Scientist: How can a nanobody grip a helical surface where greasy side chains lie among charged ones, covering the former without stranding the latter? Our target is the plasmid maintenance system killer protein from Bdellovibrionales.

Target: MIKDFSNKLASDLYHKGSCKGLPRQYWLRAIHLLEVMDAVESFEELKRQGFPPSVRLHPLAGKRKGEWAIDIHKISGWRITFRFEQSEFVDVKVEDYH

Starting nanobody: DVQLQASGGGSVQAGGSLRLSCVASQNISDFDFIGWYRQVPGSQRERVALIFESMPFYAGSVEGRFTISRDNAKNSIYLQMNNLKPEDSAVYYCRALGDGQYWGQGTQVTVSS

Here is the predicted structure of the unmutated complex.
């Protein structure tokens, strides 16, 4: 389940179905990914089974160690990042990592 | 726009089974997200089961009893409900996400003890 969002882009996509900053062609996939994240009841189970390969769930390194990412669109660099604490997704945000 | 028509609800005794069907008005085989939700009057609609990119996810309350599936040739989404309990009584809604968000009108499931 999603506990909170750390940027307006992710929050607006989830609550309003729209946002500023993400190209419109990616909105529905980003919303789908957020809906799946909210449906997850255990991160341990998710790590065992994984998301579909197209999502490319992976940990971040360096200064962002402790965060995870999934791809909205790999080539454009748009992704969802989060931490997982107490069986919840926290600090969920949508970002461009070019 | 896609229209979804849900059916297969009804009354059944506890321990019984029902199969819900949801037929789309157009091809949805490329939709990555399909699901079933349910609502009891006075409560929020809750997720029951979904498929995202061929992976199923279930609410803990129905895991092992319910099976979501799809038949792309028939443009249909199914929910097989086994070992039904009175707590499963609700209006069940199908959902599909693709080029937009689409909901069915709902089908009533009533489970008596």
């Amino acid at each position: 389940m999603i506990k909170d969002f750390s940027n307006k882009l992710a929050s607006d996509l989830y609550h309003k179905g729209s946002c500023k900053g993400l190209p419109r062609q990616y909105w529905l996939r980003a919303i789908h990914l957020l809906e799946v994240m909210d449906a997850v009841e255990s991160f341990e189970e998710l790590k065992r089974q994984g998301f579909p390969p197209s999502v490319r769930l992976h940990p971040l390194a360096g200064k962002r160690k402790g965060e995870w990412a999934i791809d909205i669109h790999k080539i454009s660099g748009w992704r969802i990042t989060f931490r997982f604490e107490q069986s919840e997704f926290v600090d969920v945000k949508v970002e461009d990592y070019h | 726009d896609v229209q979804l028509q849900a059916s297969g609800g009804g009354s059944v005794q506890a321990g019984g089974s029902l199969r819900l069907s949801c037929v789309a008005s157009q091809n949805i085989s490329d939709f990555d997200f399909i699901g079933w939700y349910r609502q009891v009057p006075g409560s929020q609609r809750e997720r029951v089961a979904l498929i995202f990119e061929s992976m199923p996810f279930y609410a803990g309350s129905v895991e092992g009893r319910f099976t979501i599936s799809r038949d792309n040739a028939k443009n249909s989404i199914y929910l097989q409900m086994n070992n039904l309990k009175p707590e499963d009584s609700a209006v069940y809604y199908c959902r599909a996400l693709g080029d937009g968000q689409y909901w069915g009108q709902g089908t009533q499931v009533t489970v008596s003890s």

Colleague: The structures and outcomes here are all model-based predictions, untested by experiment. Numbering runs sequentially along each chain, not by an antibody scheme. Replacements are always in the binder, and each variant is compared with the parent, the best design so far.

Scientist: Take F to S at position 52, in CDR2, with G to L at 98, in CDR3. F52 packs against target L33, V36, P52 and V55, while G98 grazes target L28 and H32. Does binding improve, suffer or hold?

Colleague: It likely suffers, and no reliable pose emerges. Serine probably leaves that hydrophobic patch uncovered, though the leucine may contribute.

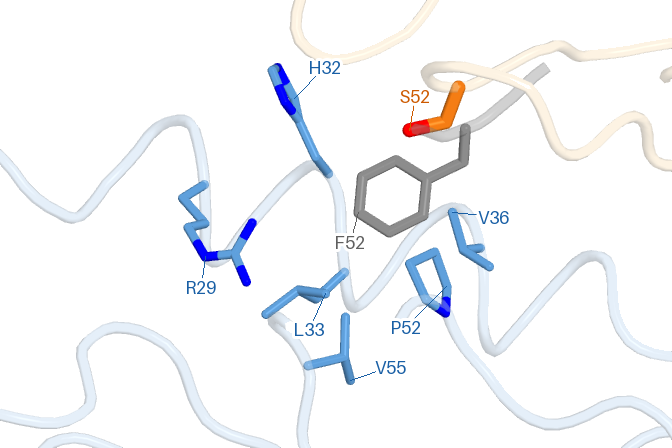
F to S at 52, overlaid on the parent's pose near target L33, V36, P52 and V55, with old side chains gray, new ones orange and target residues blue. Here and below, any dashes link polar atoms that lie close in one sampled model; the text goes by what most predictions agree on, which may be fewer bonds.

Scientist: Is binding impaired by D to E at position 32, in CDR1, with G to Q at 98? D32 only brushes target R29 and H32.

Colleague: No, it's predicted to be enhanced, and this becomes the parent. E32 forms a salt bridge with target R29, while Q98 makes no steady contact. Glutamate's extra reach plausibly helps.

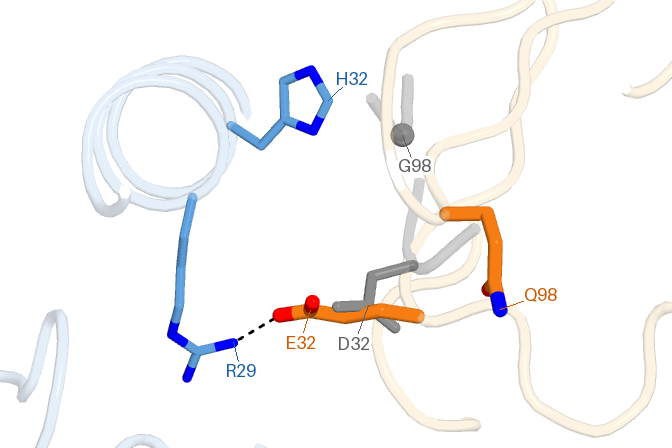
D to E at 32 and G to Q at 98, with target R29 and H32.

Scientist: Does L to S at position 50, with F to Y at 52, weaken the binder? In CDR2, L50 grazes target V36, and F52 lies against target L33, V36 and P52.

Colleague: Yes, it's predicted to be far weaker, with no dependable pose. Both replacements bring hydroxyls toward a greasy surface, where shedding water may be costly.

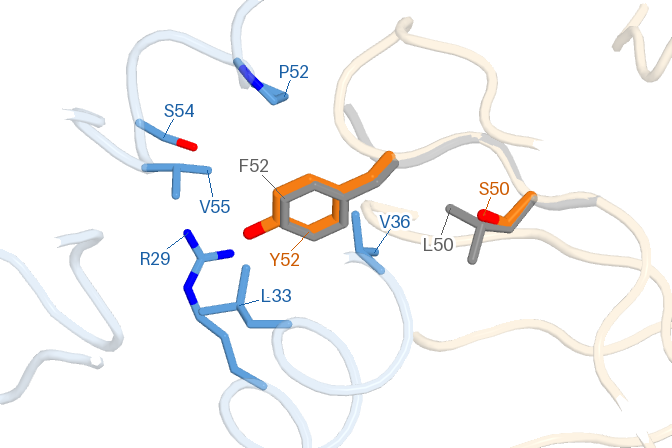
L to S at 50 and F to Y at 52, overlaid on the parent's pose near target L33, V36 and P52.

Scientist: Is a variant with F to I at position 33 and P to R at 56 a better binder? F33, in CDR1, rests on target V36; P56, in CDR2, has a backbone hydrogen bond to target Q49.

Colleague: Yes, better in the model, so both carry forward. I33 packs against target H32 and V36, and R56 keeps the backbone bond. Isoleucine may fit the helix more snugly, but the credit can't be divided.

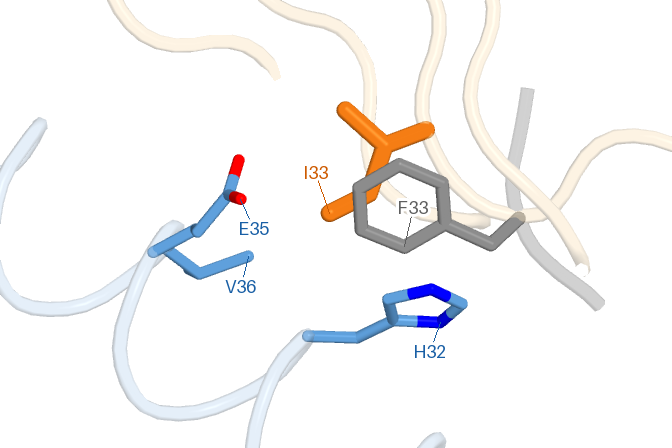
F to I at 33, with target H32, E35 and V36.

Scientist: What do you expect from S to D at position 29 with L to A at 97? S29, in CDR1, has no steady contact; L97, in CDR3, leans on target H32.

Colleague: Binding likely improves, giving a new parent. D29 makes no steady contact either, and A97 only skims target H32, so the contacts don't explain the gain.

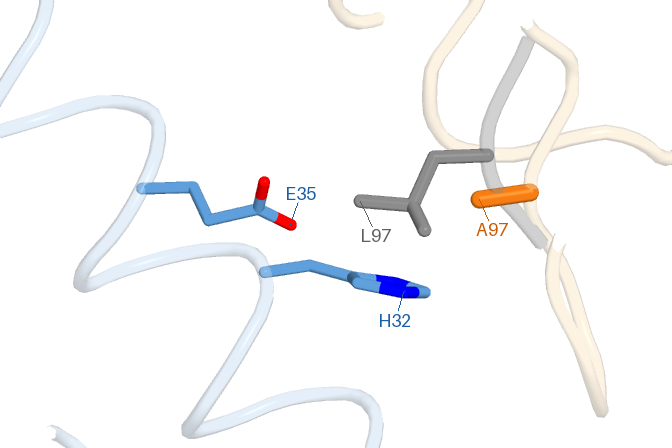
L to A at 97, with target H32 and E35.

Scientist: Does binding suffer from L to H at position 50 with F to Y at 52? L50 brushes target V36 and A39, and F52 covers its hydrophobic patch.

Colleague: Yes, severely by prediction, with no trustworthy pose. Tyrosine's hydroxyl may again be unwelcome, although position 50 changes alongside it both times.

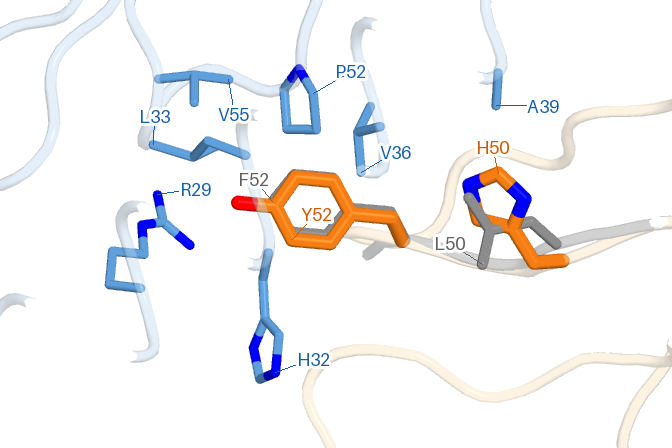
L to H at 50 and F to Y at 52, overlaid on the parent's pose near target L33, V36, A39 and P52.

Scientist: Is the binder weaker with M to Y at position 55 and A to H at 97? M55, in CDR2, lies along target Q49, G50, F51 and P52; A97 skims target H32.

Colleague: Yes, much weaker in the model, which finds no convincing placement. Rigid rings may crowd spaces that suit flexible methionine and small alanine.

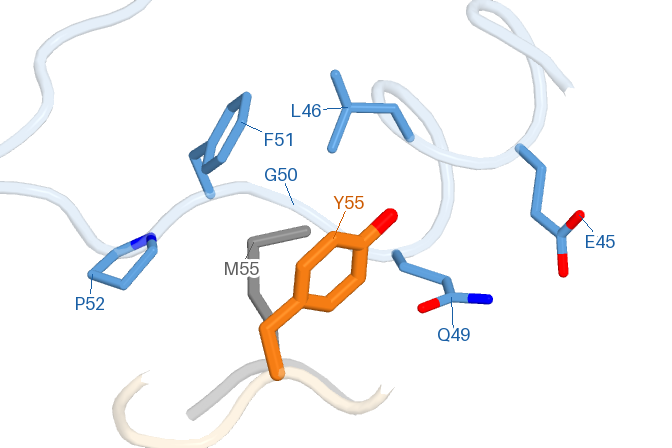
M to Y at 55, with target Q49, G50, F51 and P52.

Scientist: Would R to N at position 56 with R to K at 95 beat the parent? R56 now just touches target Q49, and R95, in CDR3, forms a salt bridge with target E35.

Colleague: No, it's a poorer predicted binder. N56 has no steady contact, while K95 keeps the bridge. Lysine may hold the carboxylate less well than arginine's forked tip, or the loss at 56 may matter.

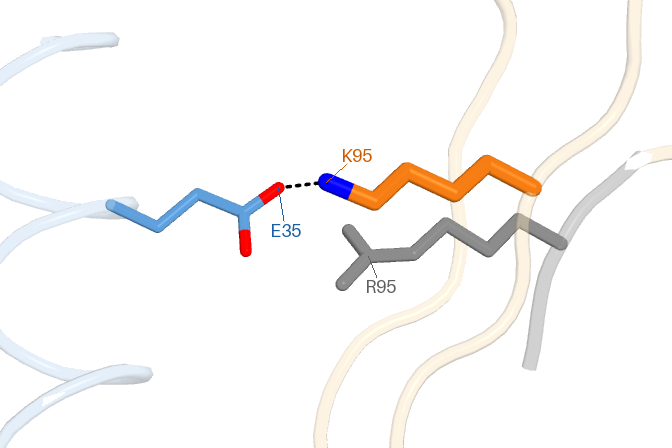
R to K at 95, with target E35.

Scientist: How would you rate E to Q at position 32 with I to S at 33? E32 pairs with target R29 and both hydrogen-bonds to and packs against target H32. I33 contacts target H32 and E35.

Colleague: Binding is likely much impaired, and the pose is uncertain. Removing a charge and neighboring hydrophobic bulk together probably loosens CDR1's hold.

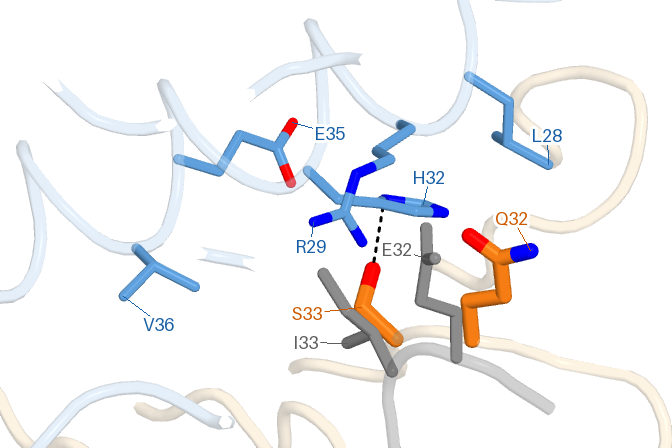
E to Q at 32 and I to S at 33, with target R29, H32 and E35.

Scientist: Is binding impaired by I to W at position 33 with R to M at 95? Both parent residues meet target E35, and I33 also meets target H32.

Colleague: Yes, heavily in the prediction, with no credible pose. Methionine cannot balance the target's glutamate, and tryptophan may be too large.

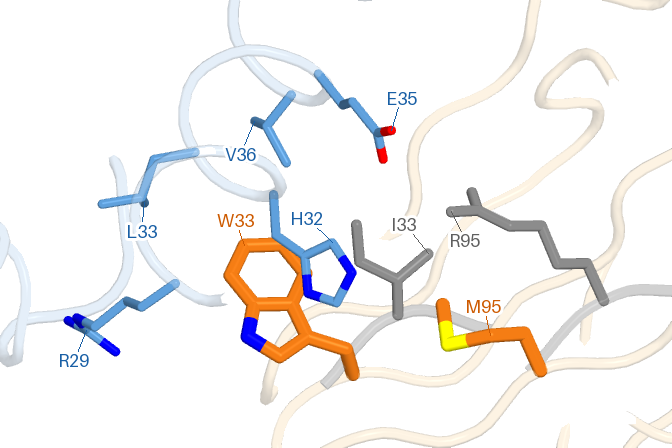
I to W at 33 and R to M at 95, with target H32, E35 and V36.

Scientist: Does F to L at position 57 with R to L at 95 weaken it? F57, in CDR2, covers target V36, A39 and V40; R95 pairs with target E35.

Colleague: Yes, it's expected to be far weaker, without a settled pose. Leucine keeps 57 hydrophobic, so I suspect the lost charge at 95, though that isn't isolated.

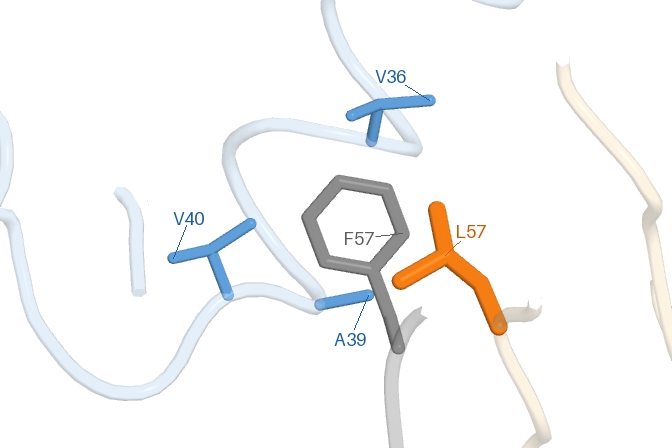
F to L at 57, with target V36, A39 and V40.

Scientist: Do I to Y at position 33 and F to M at 52 make a better binder? I33 sits against target H32 and E35, and F52 against target L33, V36, P52 and V55.

Colleague: No, a far poorer one by prediction, with no reliable placement. Methionine is greasy but may not replace a flat ring, and tyrosine could crowd the helix.

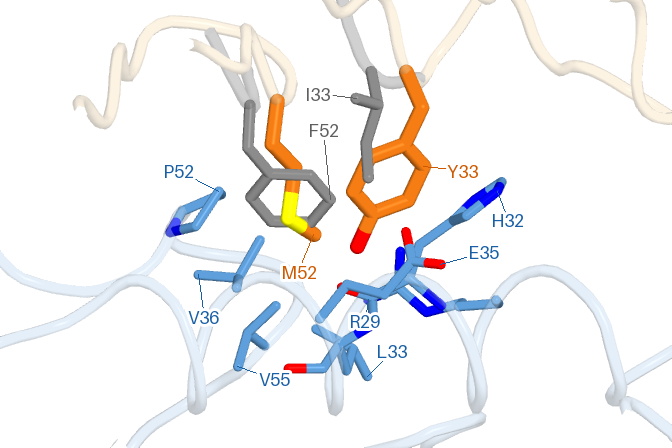
I to Y at 33 and F to M at 52, with target H32, L33, E35, V36, P52 and V55.

Scientist: What's your estimate for L to Y at position 50 with A to I at 97? L50 lightly touches target V36 and A39, and A97 target H32.

Colleague: Binding likely falls sharply, and no firm pose appears. Both side chains grow, and a light contact need not mean spare room. Since the starting design accommodates leucine at 97, size alone there is a doubtful explanation.

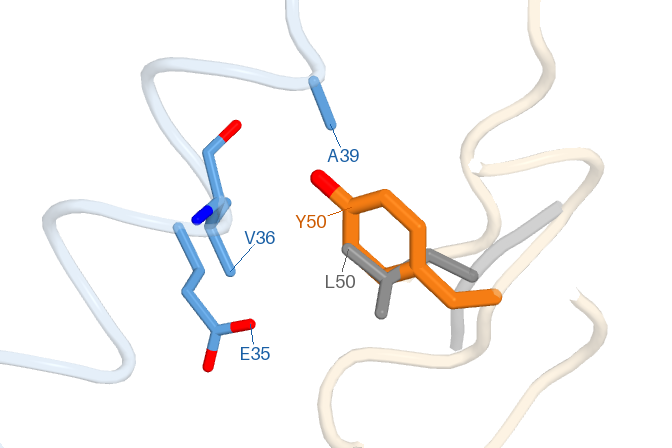
L to Y at 50, overlaid on the parent's pose near target E35, V36 and A39.

Scientist: Is binding hurt by F to Q at position 57 with A to D at 59? F57 covers target V36, A39 and V40, and nearby A59 grazes target E41.

Colleague: No, it's predicted to be roughly preserved, and the parent stays. Q57 packs on target A39 and hydrogen-bonds to its backbone and to target E45. D59 sits near the like-charged target E41, which gains a salt bridge with binder R47. Binder M55 shifts from target Q49, G50 and F51 toward V36. Gains and losses may cancel.

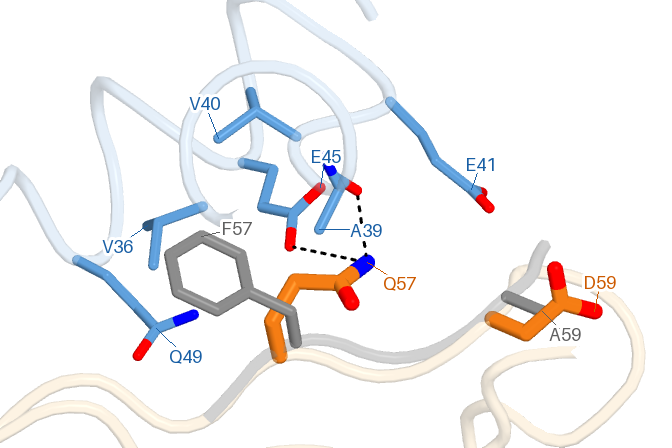
F to Q at 57 and A to D at 59, with target A39, V40, E41 and E45.

Scientist: Does F to I at position 57 with Q to G at 98 give a weaker binder? F57 has those same contacts, and Q98 brushes target L28 and H32.

Colleague: No, a stronger one in the model, and it becomes the parent. I57 packs against target A39 and V40, and G98 keeps the light contacts. Yet binder M55 loses target Q49 and G50, and binder E63 nears the like-charged target E45, so the contacts offer no clear reason.

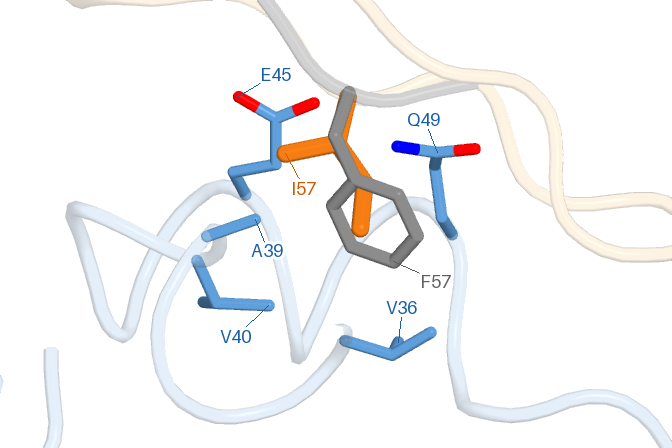
F to I at 57, with target V36, A39 and V40.

Scientist: Is E to T at position 32 with I to L at 57 an improvement? E32 engages target R29 and H32; I57 rests on target A39 and V40.

Colleague: No, they're predicted to be on par, so the parent stands. T32 keeps only the packing against target H32, while L57 adds target V36, perhaps compensating. The salt bridge at 32 appears dispensable here, and leucine acceptable at 57.

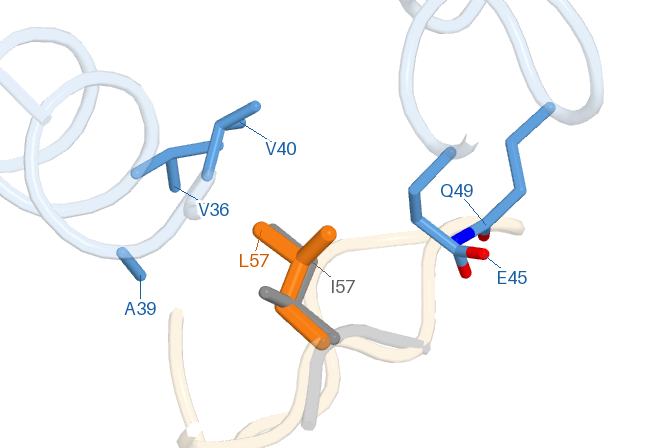
I to L at 57, with target V36, A39 and V40.

Scientist: Which design comes out best?

Colleague: That parent, predicted to bind far better than the start, with a confidently modelled interface. It carries D29, E32, I33, R56, I57 and A97, with glycine restored at 98.

Final nanobody: DVQLQASGGGSVQAGGSLRLSCVASQNIDDFEIIGWYRQVPGSQRERVALIFESMRIYAGSVEGRFTISRDNAKNSIYLQMNNLKPEDSAVYYCRAAGDGQYWGQGTQVTVSS

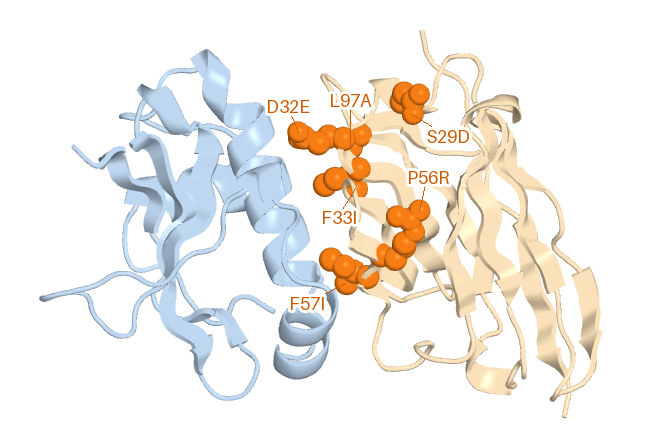
The final complex, with the target pale blue, the binder pale orange and side chains that differ from the start as orange spheres.

Scientist: So what does this target want from a binder?

Colleague: The predictions favor a hydrophobic center ringed by complementary charges. In the center, binder F52 covers target L33, V36, P52 and V55, supported by I33 on target H32, E35 and V36, L50 on target A39, and M55 on target F51 and P52. Position 57 is more tolerant, with isoleucine on target A39 and V40 in the best design.

Around them, binder R95 pairs with target E35, binder R47 with target D38, binder E63 with target R48, and binder E32 and E53 with target R29.

The predictions argue against replacing F52 or L50, removing the charge at 95, putting serine or large rings at 33, or installing tyrosine at 55, and they lean toward alanine at 97. Since replacements always come in pairs, each preference remains an inference.